Nanobody design against ribosomal protein uL23

The target is the bacterial large ribosomal subunit protein uL23.

Target sequence: MKLAVILKRAILTERSVRATPAGVYTFEVDPAATKGEIGAAVERLFKVKVVRVRTAMLEGKTKRVGRLKREITGSRRKKASVRLAPGQTIALFQTEGEGKV

Starting nanobody, numbered sequentially along the chain: EVQLAESGGGLVEPGGSLRLSCAASGRTISRLLMGWGRQAPGKQRELVATINPYGDTDYVDSVKGRFTISRDNAKNTVYLQMNSLKPEDTAVYYCNARGINARLNIIDSWGQGTQVTVSS

Structure prediction before any mutation:
Amino acid sequence: MKLAVILKRAILTERSVRATPAGVYTFEVDPAATKGEIGAAVERLFKVKVVRVRTAMLEGKTKRVGRLKREITGSRRKKASVRLAPGQTIALFQTEGEGKV
Amino acid sequence: EVQLAESGGGLVEPGGSLRLSCAASGRTISRLLMGWGRQAPGKQRELVATINPYGDTDYVDSVKGRFTISRDNAKNTVYLQMNSLKPEDTAVYYCNARGINARLNIIDSWGQGTQVTVSS
């Protein structure tokens, strides 16, 4: 399974942000992806070492992807919490570059 | 989306040096993980050097001590200084940008590549 298919997007909530000082980052992932595949995708994509992966299924109701792909209703989603080796981080919040509209 | 344009490739003798440049456009690179990959004939593309937003660098063993990655955020450009070049370094070299955009989507973009050939 290709890396882009496995990792869909980062999840930024109050709970997930609180976990980042402990080296834990949360992603929406392909529902079919295994913990092993998720860990390998994060390691390869961000050049980090993953020591633990936990997954949970979510029942999504609201689509918040603007006007893009908002017709996905009722679809089940999978999230993964990924713990990195000590001292490692992922630069999750690349918030600049949207001023060219 | 970020667009990446590589330059600086060419033909060089063993032991020579080249400096590759990667000009980025469409978005600033200051918060992206930038890197250089290479693809030799018949092989898969491999990342050989990366530099994160904090300036930390990482290299594969085969290029450590010979290659240096750097970034100039003011020029939105990344460089790869390649010294003590060997025939084994012959490949197409690609610039890579990775990160997470403002919409929380994964970025993983590659340039078109520049040919580096090391031969006598």
């Amino acid at each position: 399974m290709k890396l882009a298919v496995i990792l869909k997007r980062a999840i930024l909530t109050e709970r997930s942000v609180r976990a980042t000082p402990a080296g834990v980052y949360t992603f929406e992932v392909d529902p079919a992806a295994t913990k092993g595949e998720i860990g390998a995708a994060v390691e390869r994509l961000f050049k980090v070492k993953v020591v633990r992966v936990r997954t949970a299924m979510l029942e999504g109701k609201t689509k918040r992807v603007g006007r893009l792909k908002r017709e996905i209703t009722g679809s089940r989603r999978k999230k993964a919490s990924v713990r990195l080796a000590p001292g490692q981080t992922i630069a999750l919040f690349q918030t600049e570059g949207e001023g060219k509209v | 989306e970020v667009q990446l344009a590589e330059s600086g490739g060419g033909l060089v003798e063993p032991g020579g040096s080249l400096r590759l440049s990667c000009a980025a456009s469409g978005r600033t690179i200051s918060r992206l993980l930038m890197g250089w990959g290479r693809q030799a004939p018949g092989k898969q593309r491999e990342l050989v050097a990366t530099i994160n937003p904090y300036g930390d660098t990482d290299y594969v063993d085969s290029v450590k001590g010979r290659f240096t990655i750097s970034r100039d955020n003011a020029k939105n450009t990344v460089y790869l200084q390649m010294n003590s070049l060997k025939p084994e370094d012959t490949a197409v070299y690609y610039c890579n940008a990775r990160g997470i955009n403002a919409r929380l989507n994964i970025i993983d973009s590659w340039g078109q590549g520049t040919q580096v050939t090391v031969s006598s």

All structures and effects on binding described here are computed rather than measured, and they may be mistaken.

The first candidate puts valine in place of Leu33, in the nanobody's CDR1, and is predicted to be neutral. Valine keeps the position hydrophobic with a shorter side chain. Neither this candidate nor the starting design has a reliable placement on the target, so there are no contacts to compare. The starting design remains the parent, the best design so far and the one that receives the next mutation.

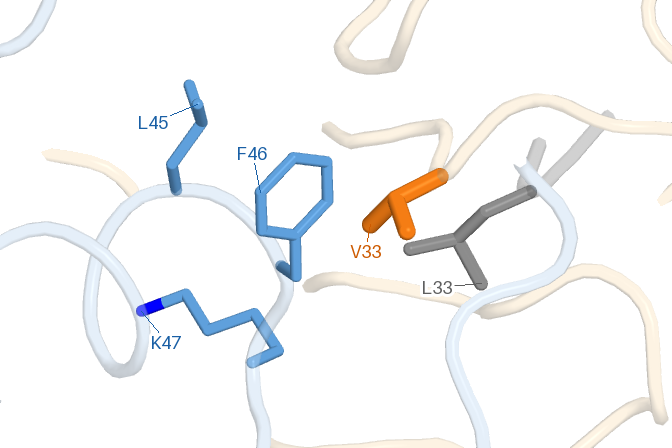
Valine in place of Leu33 near target Leu45, Phe46 and Lys47, with the old side chain gray, the new one orange and target residues blue. The close-ups each come from a single predicted structure, whose polar contacts are dashed; a bond that most other predictions lack is treated as absent in the text.

With tyrosine in place of Asp108 in CDR3, the design ranks lower than the parent. A small acidic side chain gives way to a large aromatic one, but the binding mode stays uncertain and offers no explanation.

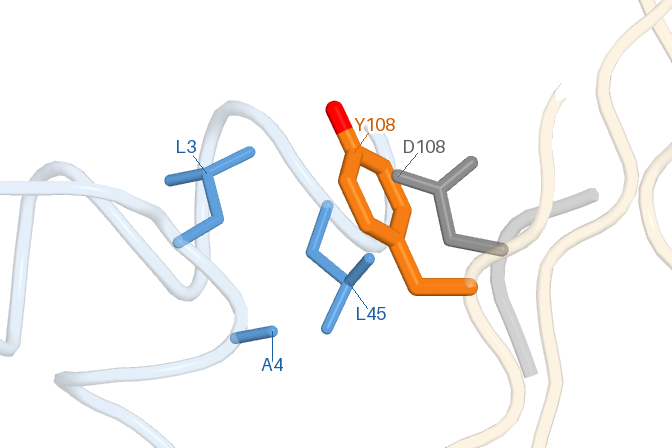
Tyrosine in place of Asp108, with target Leu3, Ala4 and Leu45.

Phenylalanine in place of Leu33 in CDR1, together with serine in place of Ile100 in CDR3, is predicted to be deleterious. One mutation adds hydrophobic bulk and the other removes it. Their effects cannot be separated here, and the model still finds no dependable pose.

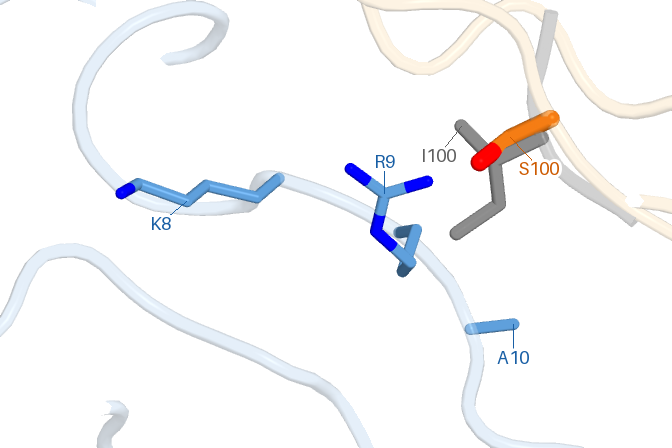
Serine in place of Ile100, with target Lys8, Arg9 and Ala10 and the old binder overlaid on the new pose.

Tryptophan in place of Asp58, in CDR2, is expected to reduce affinity. The indole ring offers plenty of surface to bury, yet no well-defined interface forms. Asp58 stays.

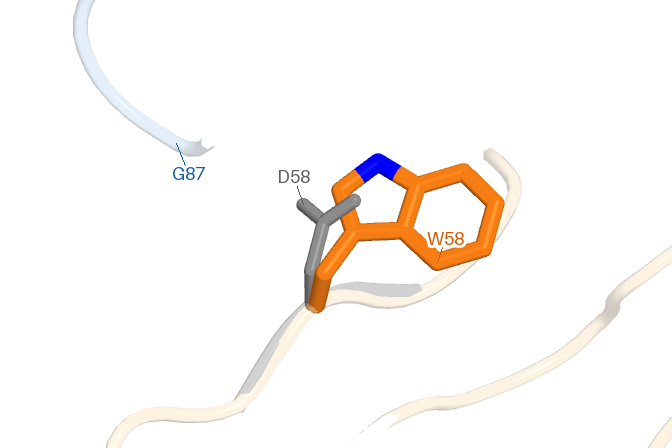
Tryptophan in place of Asp58, with target Gly87 and the old binder overlaid on the new pose.

A candidate with leucine in place of Ile106 in CDR3 ranks lower. The two side chains are equal in size and differ in where they branch, so shape or backbone preference may matter here. With the docking unresolved, that is only a guess.

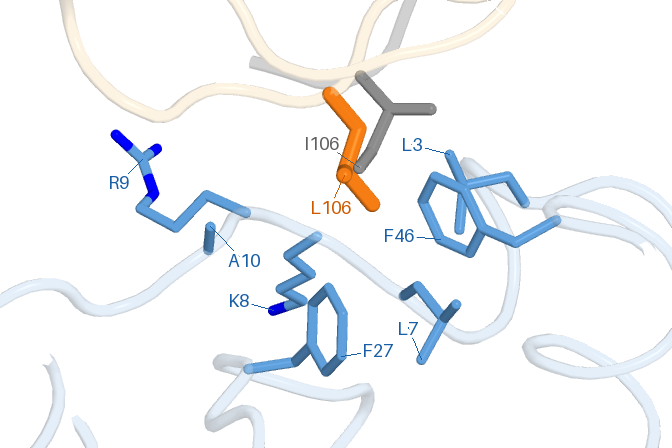
Leucine in place of Ile106, with target residues including Leu7, Arg9, Phe27 and Phe46.

Combining tyrosine in place of Arg31 in CDR1 with tryptophan in place of Ile106 in CDR3 is predicted to destabilize the complex. The added aromatic rings do not settle the nanobody on the target, and the loss cannot be assigned to either one.

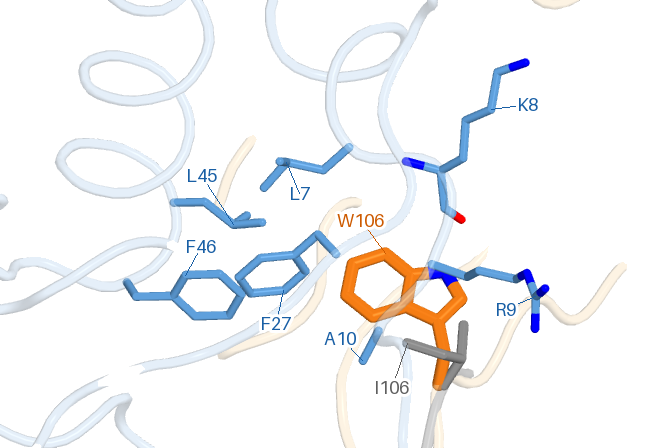
Tryptophan in place of Ile106, with target residues including Leu7, Arg9 and Leu45 and the old binder overlaid on the new pose.

The next candidate has asparagine in place of Gly26 in CDR1 and alanine in place of Asp108 in CDR3, and it ranks lower. Both substitutions tried at position 108 remove a negative charge and appear in poorer designs. The Gly26 mutation could equally be responsible here, and there are no trustworthy contacts to decide between them.

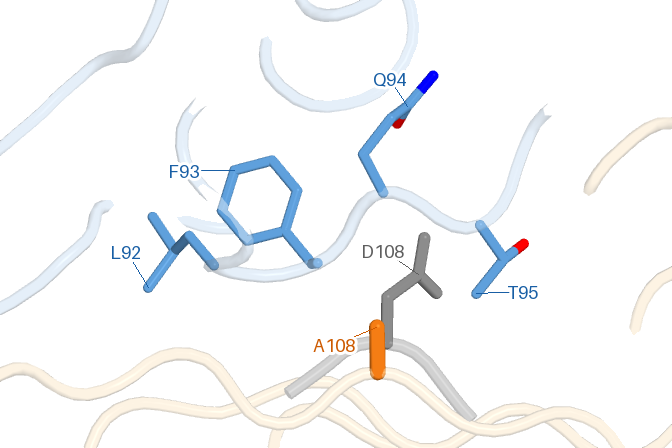
Alanine in place of Asp108, with target Leu92 through Thr95 and the old binder overlaid on the new pose.

Histidine in place of Arg31, in CDR1, is predicted to be neutral. This candidate does have an interpretable pose, in which the histidine ring rests against target Phe93. The contact comes with no clear advantage over the parent, so the mutation is not kept.

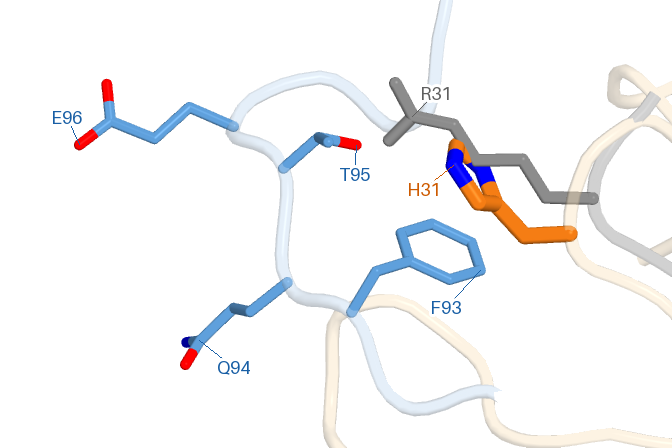
Histidine in place of Arg31, with target Phe93 through Glu96.

On its own, serine in place of Ile100 in CDR3 is expected to reduce affinity. This mutation is therefore unfavorable even without the phenylalanine that accompanied it earlier. Losing a branched hydrophobic side chain is a plausible cause, though the pose is too uncertain to confirm it.

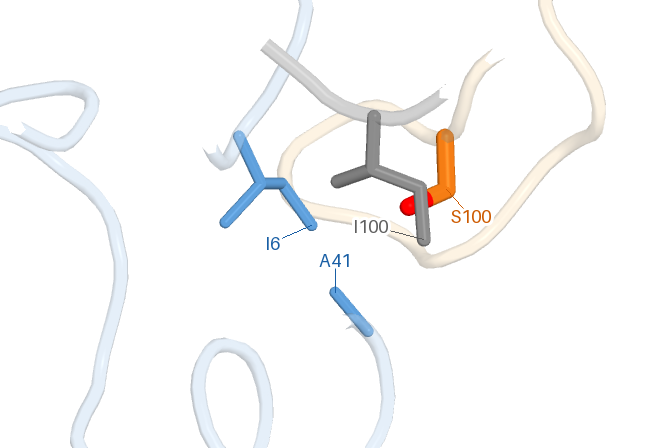
Serine in place of Ile100, with target Ile6 and Ala41 and the old binder overlaid on the new pose.

Alanine in place of Asn101, the next residue along CDR3, also ranks lower. The mutation removes an amide that could hydrogen-bond within the loop or to the target, but no reliable complex shows whether it does either.

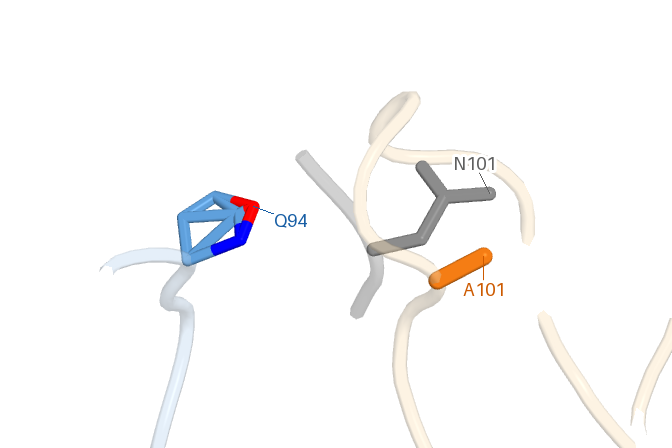
Alanine in place of Asn101, with target Gln94.

Methionine in place of Ile100 is predicted to be deleterious, and the nanobody's placement again remains unresolved. Methionine is hydrophobic but unbranched and flexible. Taken with the serine result, this suggests that the position needs isoleucine's shape as well as its nonpolar character.

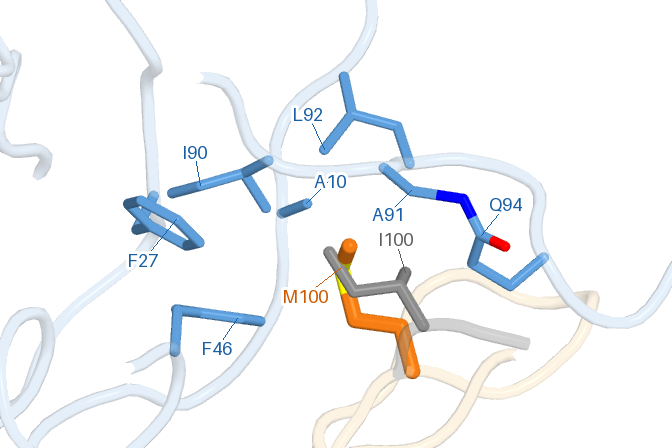
Methionine in place of Ile100, with target residues including Ala10, Phe27, Phe46, Ile90 and Leu92.

Glycine in place of Leu104, in CDR3, is predicted to stabilize the complex greatly. Where the parent has no settled pose, this candidate docks with confidence, and Gly104 forms a main-chain hydrogen bond with the backbone of Ala10 in a target strand. Glycine has no side chain and can adopt backbone angles that are difficult for other residues. Either property could let the loop approach the strand closely enough to pair with it. This candidate becomes the parent.

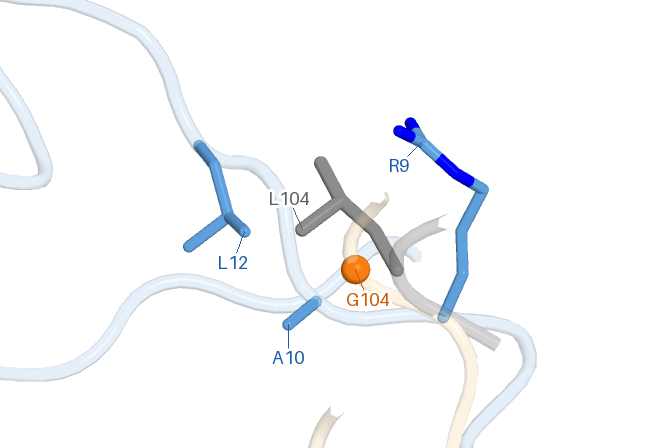
Glycine in place of Leu104, with target Arg9, Ala10 and Leu12.

Arginine in place of the new Gly104 ranks far lower. The defined pose disappears, and with it the hydrogen bond to target Ala10. Hydrophobic leucine and charged arginine both fare poorly here, which points to side-chain bulk or backbone geometry as the shared problem. Gly104 is retained.

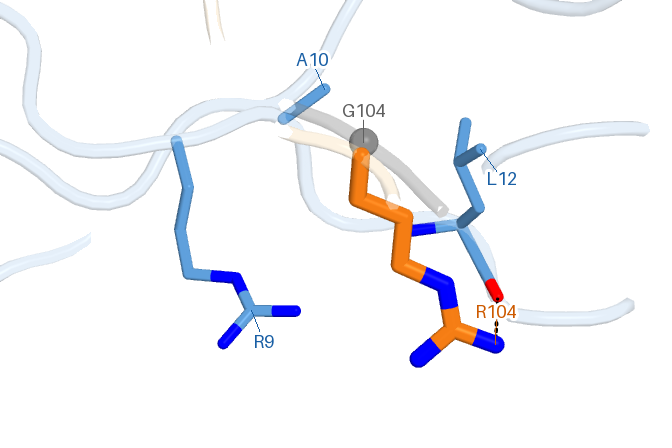
Arginine in place of Gly104, with target Arg9, Ala10 and Leu12.

Glutamine in place of Ile100 and tyrosine in place of Ile106, both in CDR3, are together expected to reduce affinity. In the parent, Ile100 sits in a hydrophobic pocket formed by target Ala10, Phe27, Phe46, Ile90 and Leu92, while its backbone pairs with that of target Phe93. Gln100 gives up this pocket, lying against Phe93 and hydrogen-bonding to the target backbone at Ile90, Leu92 and Phe93. Ile106 lies against target Leu7, Arg9 and Leu45, whereas Tyr106 meets target Pro21.

The whole nanobody shifts as well. Its Arg27, Leu33 and Thr50 lose their contacts with target Phe93, Phe46 and Lys47, respectively, while its Arg31, Leu33 and Leu47 find new ones at target Gln94, Val17 and Glu14. The new contacts apparently do not make up for the lost hydrophobic packing, although neither mutation can be blamed alone. The parent keeps both isoleucines.

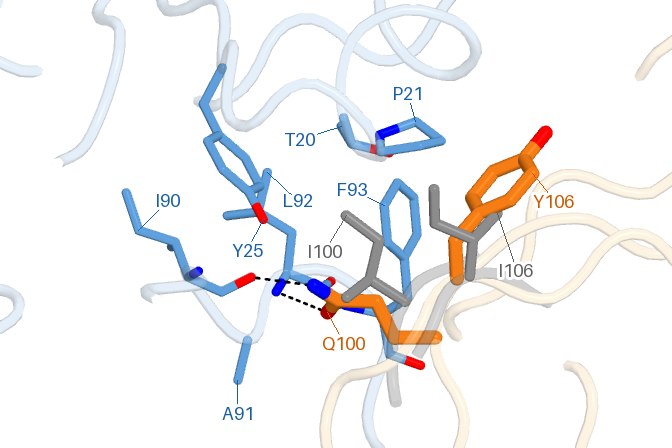
Glutamine in place of Ile100 and tyrosine in place of Ile106, with target residues including Pro21 and Ile90 through Phe93 and the old binder overlaid on the new pose.

Isoleucine in place of Arg31, in CDR1, is predicted to be beneficial. Arg31 touches target Phe93 and Glu98 and forms a salt bridge with the latter, and Ile31 keeps only the Phe93 contact. Nearby, the nanobody's Arg27 gains a hydrogen bond to the backbone of target Glu96 and comes up against target Lys100, despite their like charges. In CDR3, Asn101 loses touch with Phe93.

A compact nonpolar side chain may suit the Phe93 ring better than arginine does, and a salt bridge exposed to water is often worth little. Histidine reached the same ring without a gain, though in a different parent, so contact alone may not be enough. Ile31 joins Gly104 in the parent.

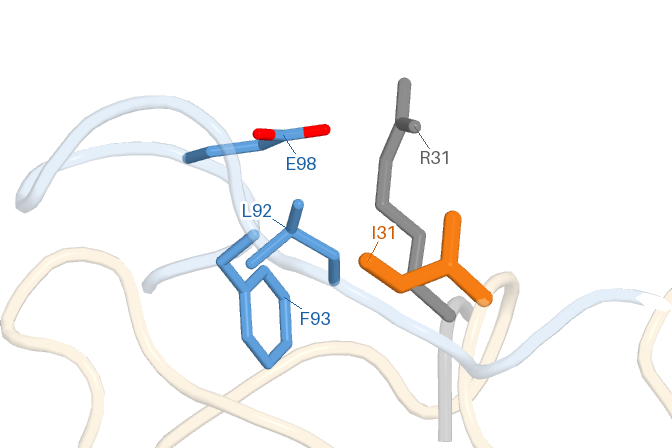
Isoleucine in place of Arg31, with target Leu92, Phe93 and Glu98.

With alanine in place of Pro53 and lysine in place of Tyr54, both in CDR2, the design is expected to enhance affinity. Position 53 makes no lasting contact with the target in either form. Tyr54 only grazes target Thr89, while Lys54 hydrogen-bonds to the backbone of Gly87 in a target loop. Elsewhere, Ile31 extends its packing to target Ala91, Arg98 loses a hydrogen bond to the backbone of target Arg44, and Ile106 loses contact with target Leu45.

Lysine's long side chain is well suited to reaching an exposed backbone carbonyl, and removing the proline may free the loop to adjust. Since the mutations arrive together, neither can take the credit alone. Both are carried forward.

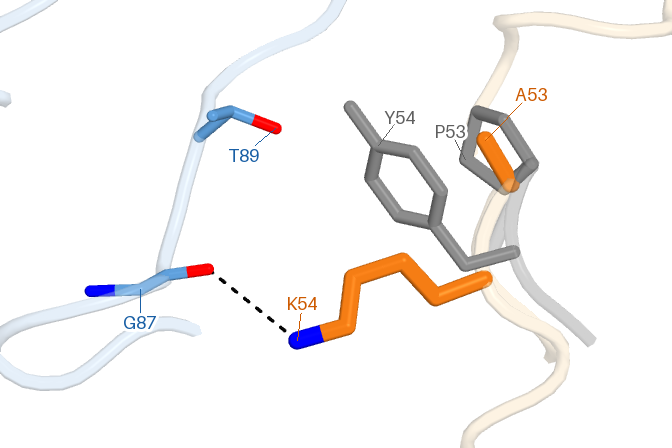
Alanine in place of Pro53 and lysine in place of Tyr54, with target Gly87 and Thr89.

Phenylalanine in place of Lys54 in CDR2, paired with leucine in place of Arg98 in CDR3, is predicted to be strongly deleterious. Phe54 loses the hydrogen bond to target Gly87 and merely brushes Thr89, much as tyrosine did. Arg98 both packs against Leu45, in a target helix, and hydrogen-bonds to its backbone, whereas Leu98 keeps only the packing. The nanobody's Thr50 also parts from target Lys47. Each mutation removes a hydrogen-bond donor, and this candidate does not show how the loss divides between them.

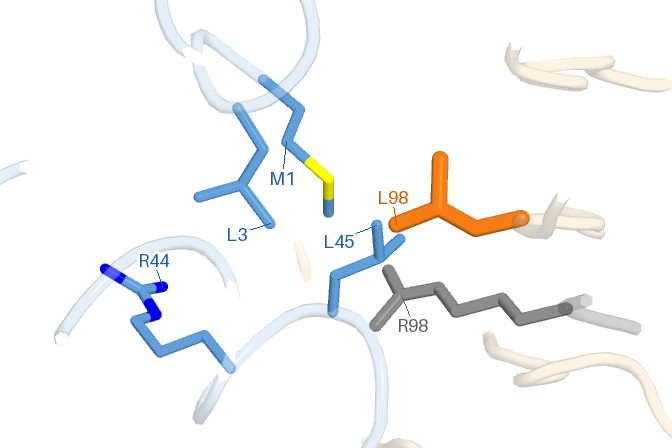
Leucine in place of Arg98, with target Met1, Leu3, Arg44 and Leu45.

Leucine in place of Arg98, with no other mutation, ranks far lower than the parent. The nanobody no longer has a dependable pose, even with Lys54 present. This mutation is thus enough to cause a large drop, and the cost of Phe54 remains unknown. Arginine probably matters because it can donate a hydrogen bond to a free carbonyl near the end of the target helix, which leucine's side chain cannot do. The parent is unchanged.

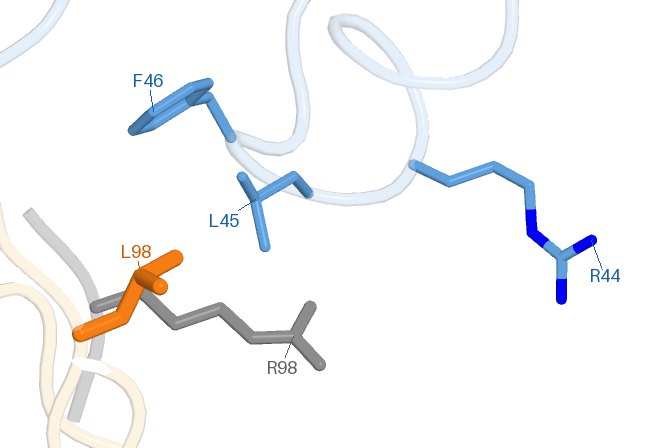
Leucine in place of Arg98, with target Arg44, Leu45 and Phe46.

The best design overall carries Ile31, Ala53, Lys54 and Gly104. It ranks far higher than the starting nanobody and has a confidently predicted interface.

Final sequence: EVQLAESGGGLVEPGGSLRLSCAASGRTISILLMGWGRQAPGKQRELVATINAKGDTDYVDSVKGRFTISRDNAKNTVYLQMNSLKPEDTAVYYCNARGINARGNIIDSWGQGTQVTVSS

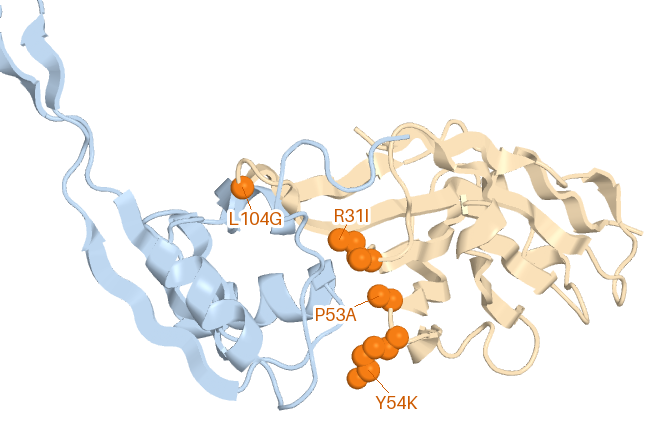
The whole final complex, with the target pale blue, the nanobody pale orange and the side chains that differ from the start as orange spheres.

Against this target, the predictions favor a CDR3 that combines hydrophobic packing with backbone hydrogen bonds. The clearest preferences are glycine at nanobody position 104, pairing with target Ala10, and arginine at 98, bonding to the backbone of target Leu45. Isoleucine is favored at 100, where it fills the pocket of target Ala10, Phe27, Phe46, Ile90 and Leu92 and pairs with the main chain at Ala91 and Phe93. It is also favored at 106, against target Leu7 and Arg9.

Around this core, the modelled interface covers target Phe93 with nonpolar side chains from nanobody Ile31, Leu32 and Ile107, joined by Arg27. Nanobody residues 26 to 28 hydrogen-bond along the target's C-terminal tail, and Arg103 forms a salt bridge with target Glu96. Leu33 and Thr50 rest on the target's Phe46 and Lys47 region. In CDR2, Lys54 donates a hydrogen bond to target Gly87, although its predicted benefit is seen only together with Ala53.

The predictions argue against a bulky side chain at 104, a purely hydrophobic one at 98, and replacing the isoleucine at 100 or 106, even with a similar residue. They also give no support to adding aromatic rings for extra surface, since every candidate that introduces phenylalanine, tyrosine or tryptophan ranks lower than its parent, though often alongside another mutation.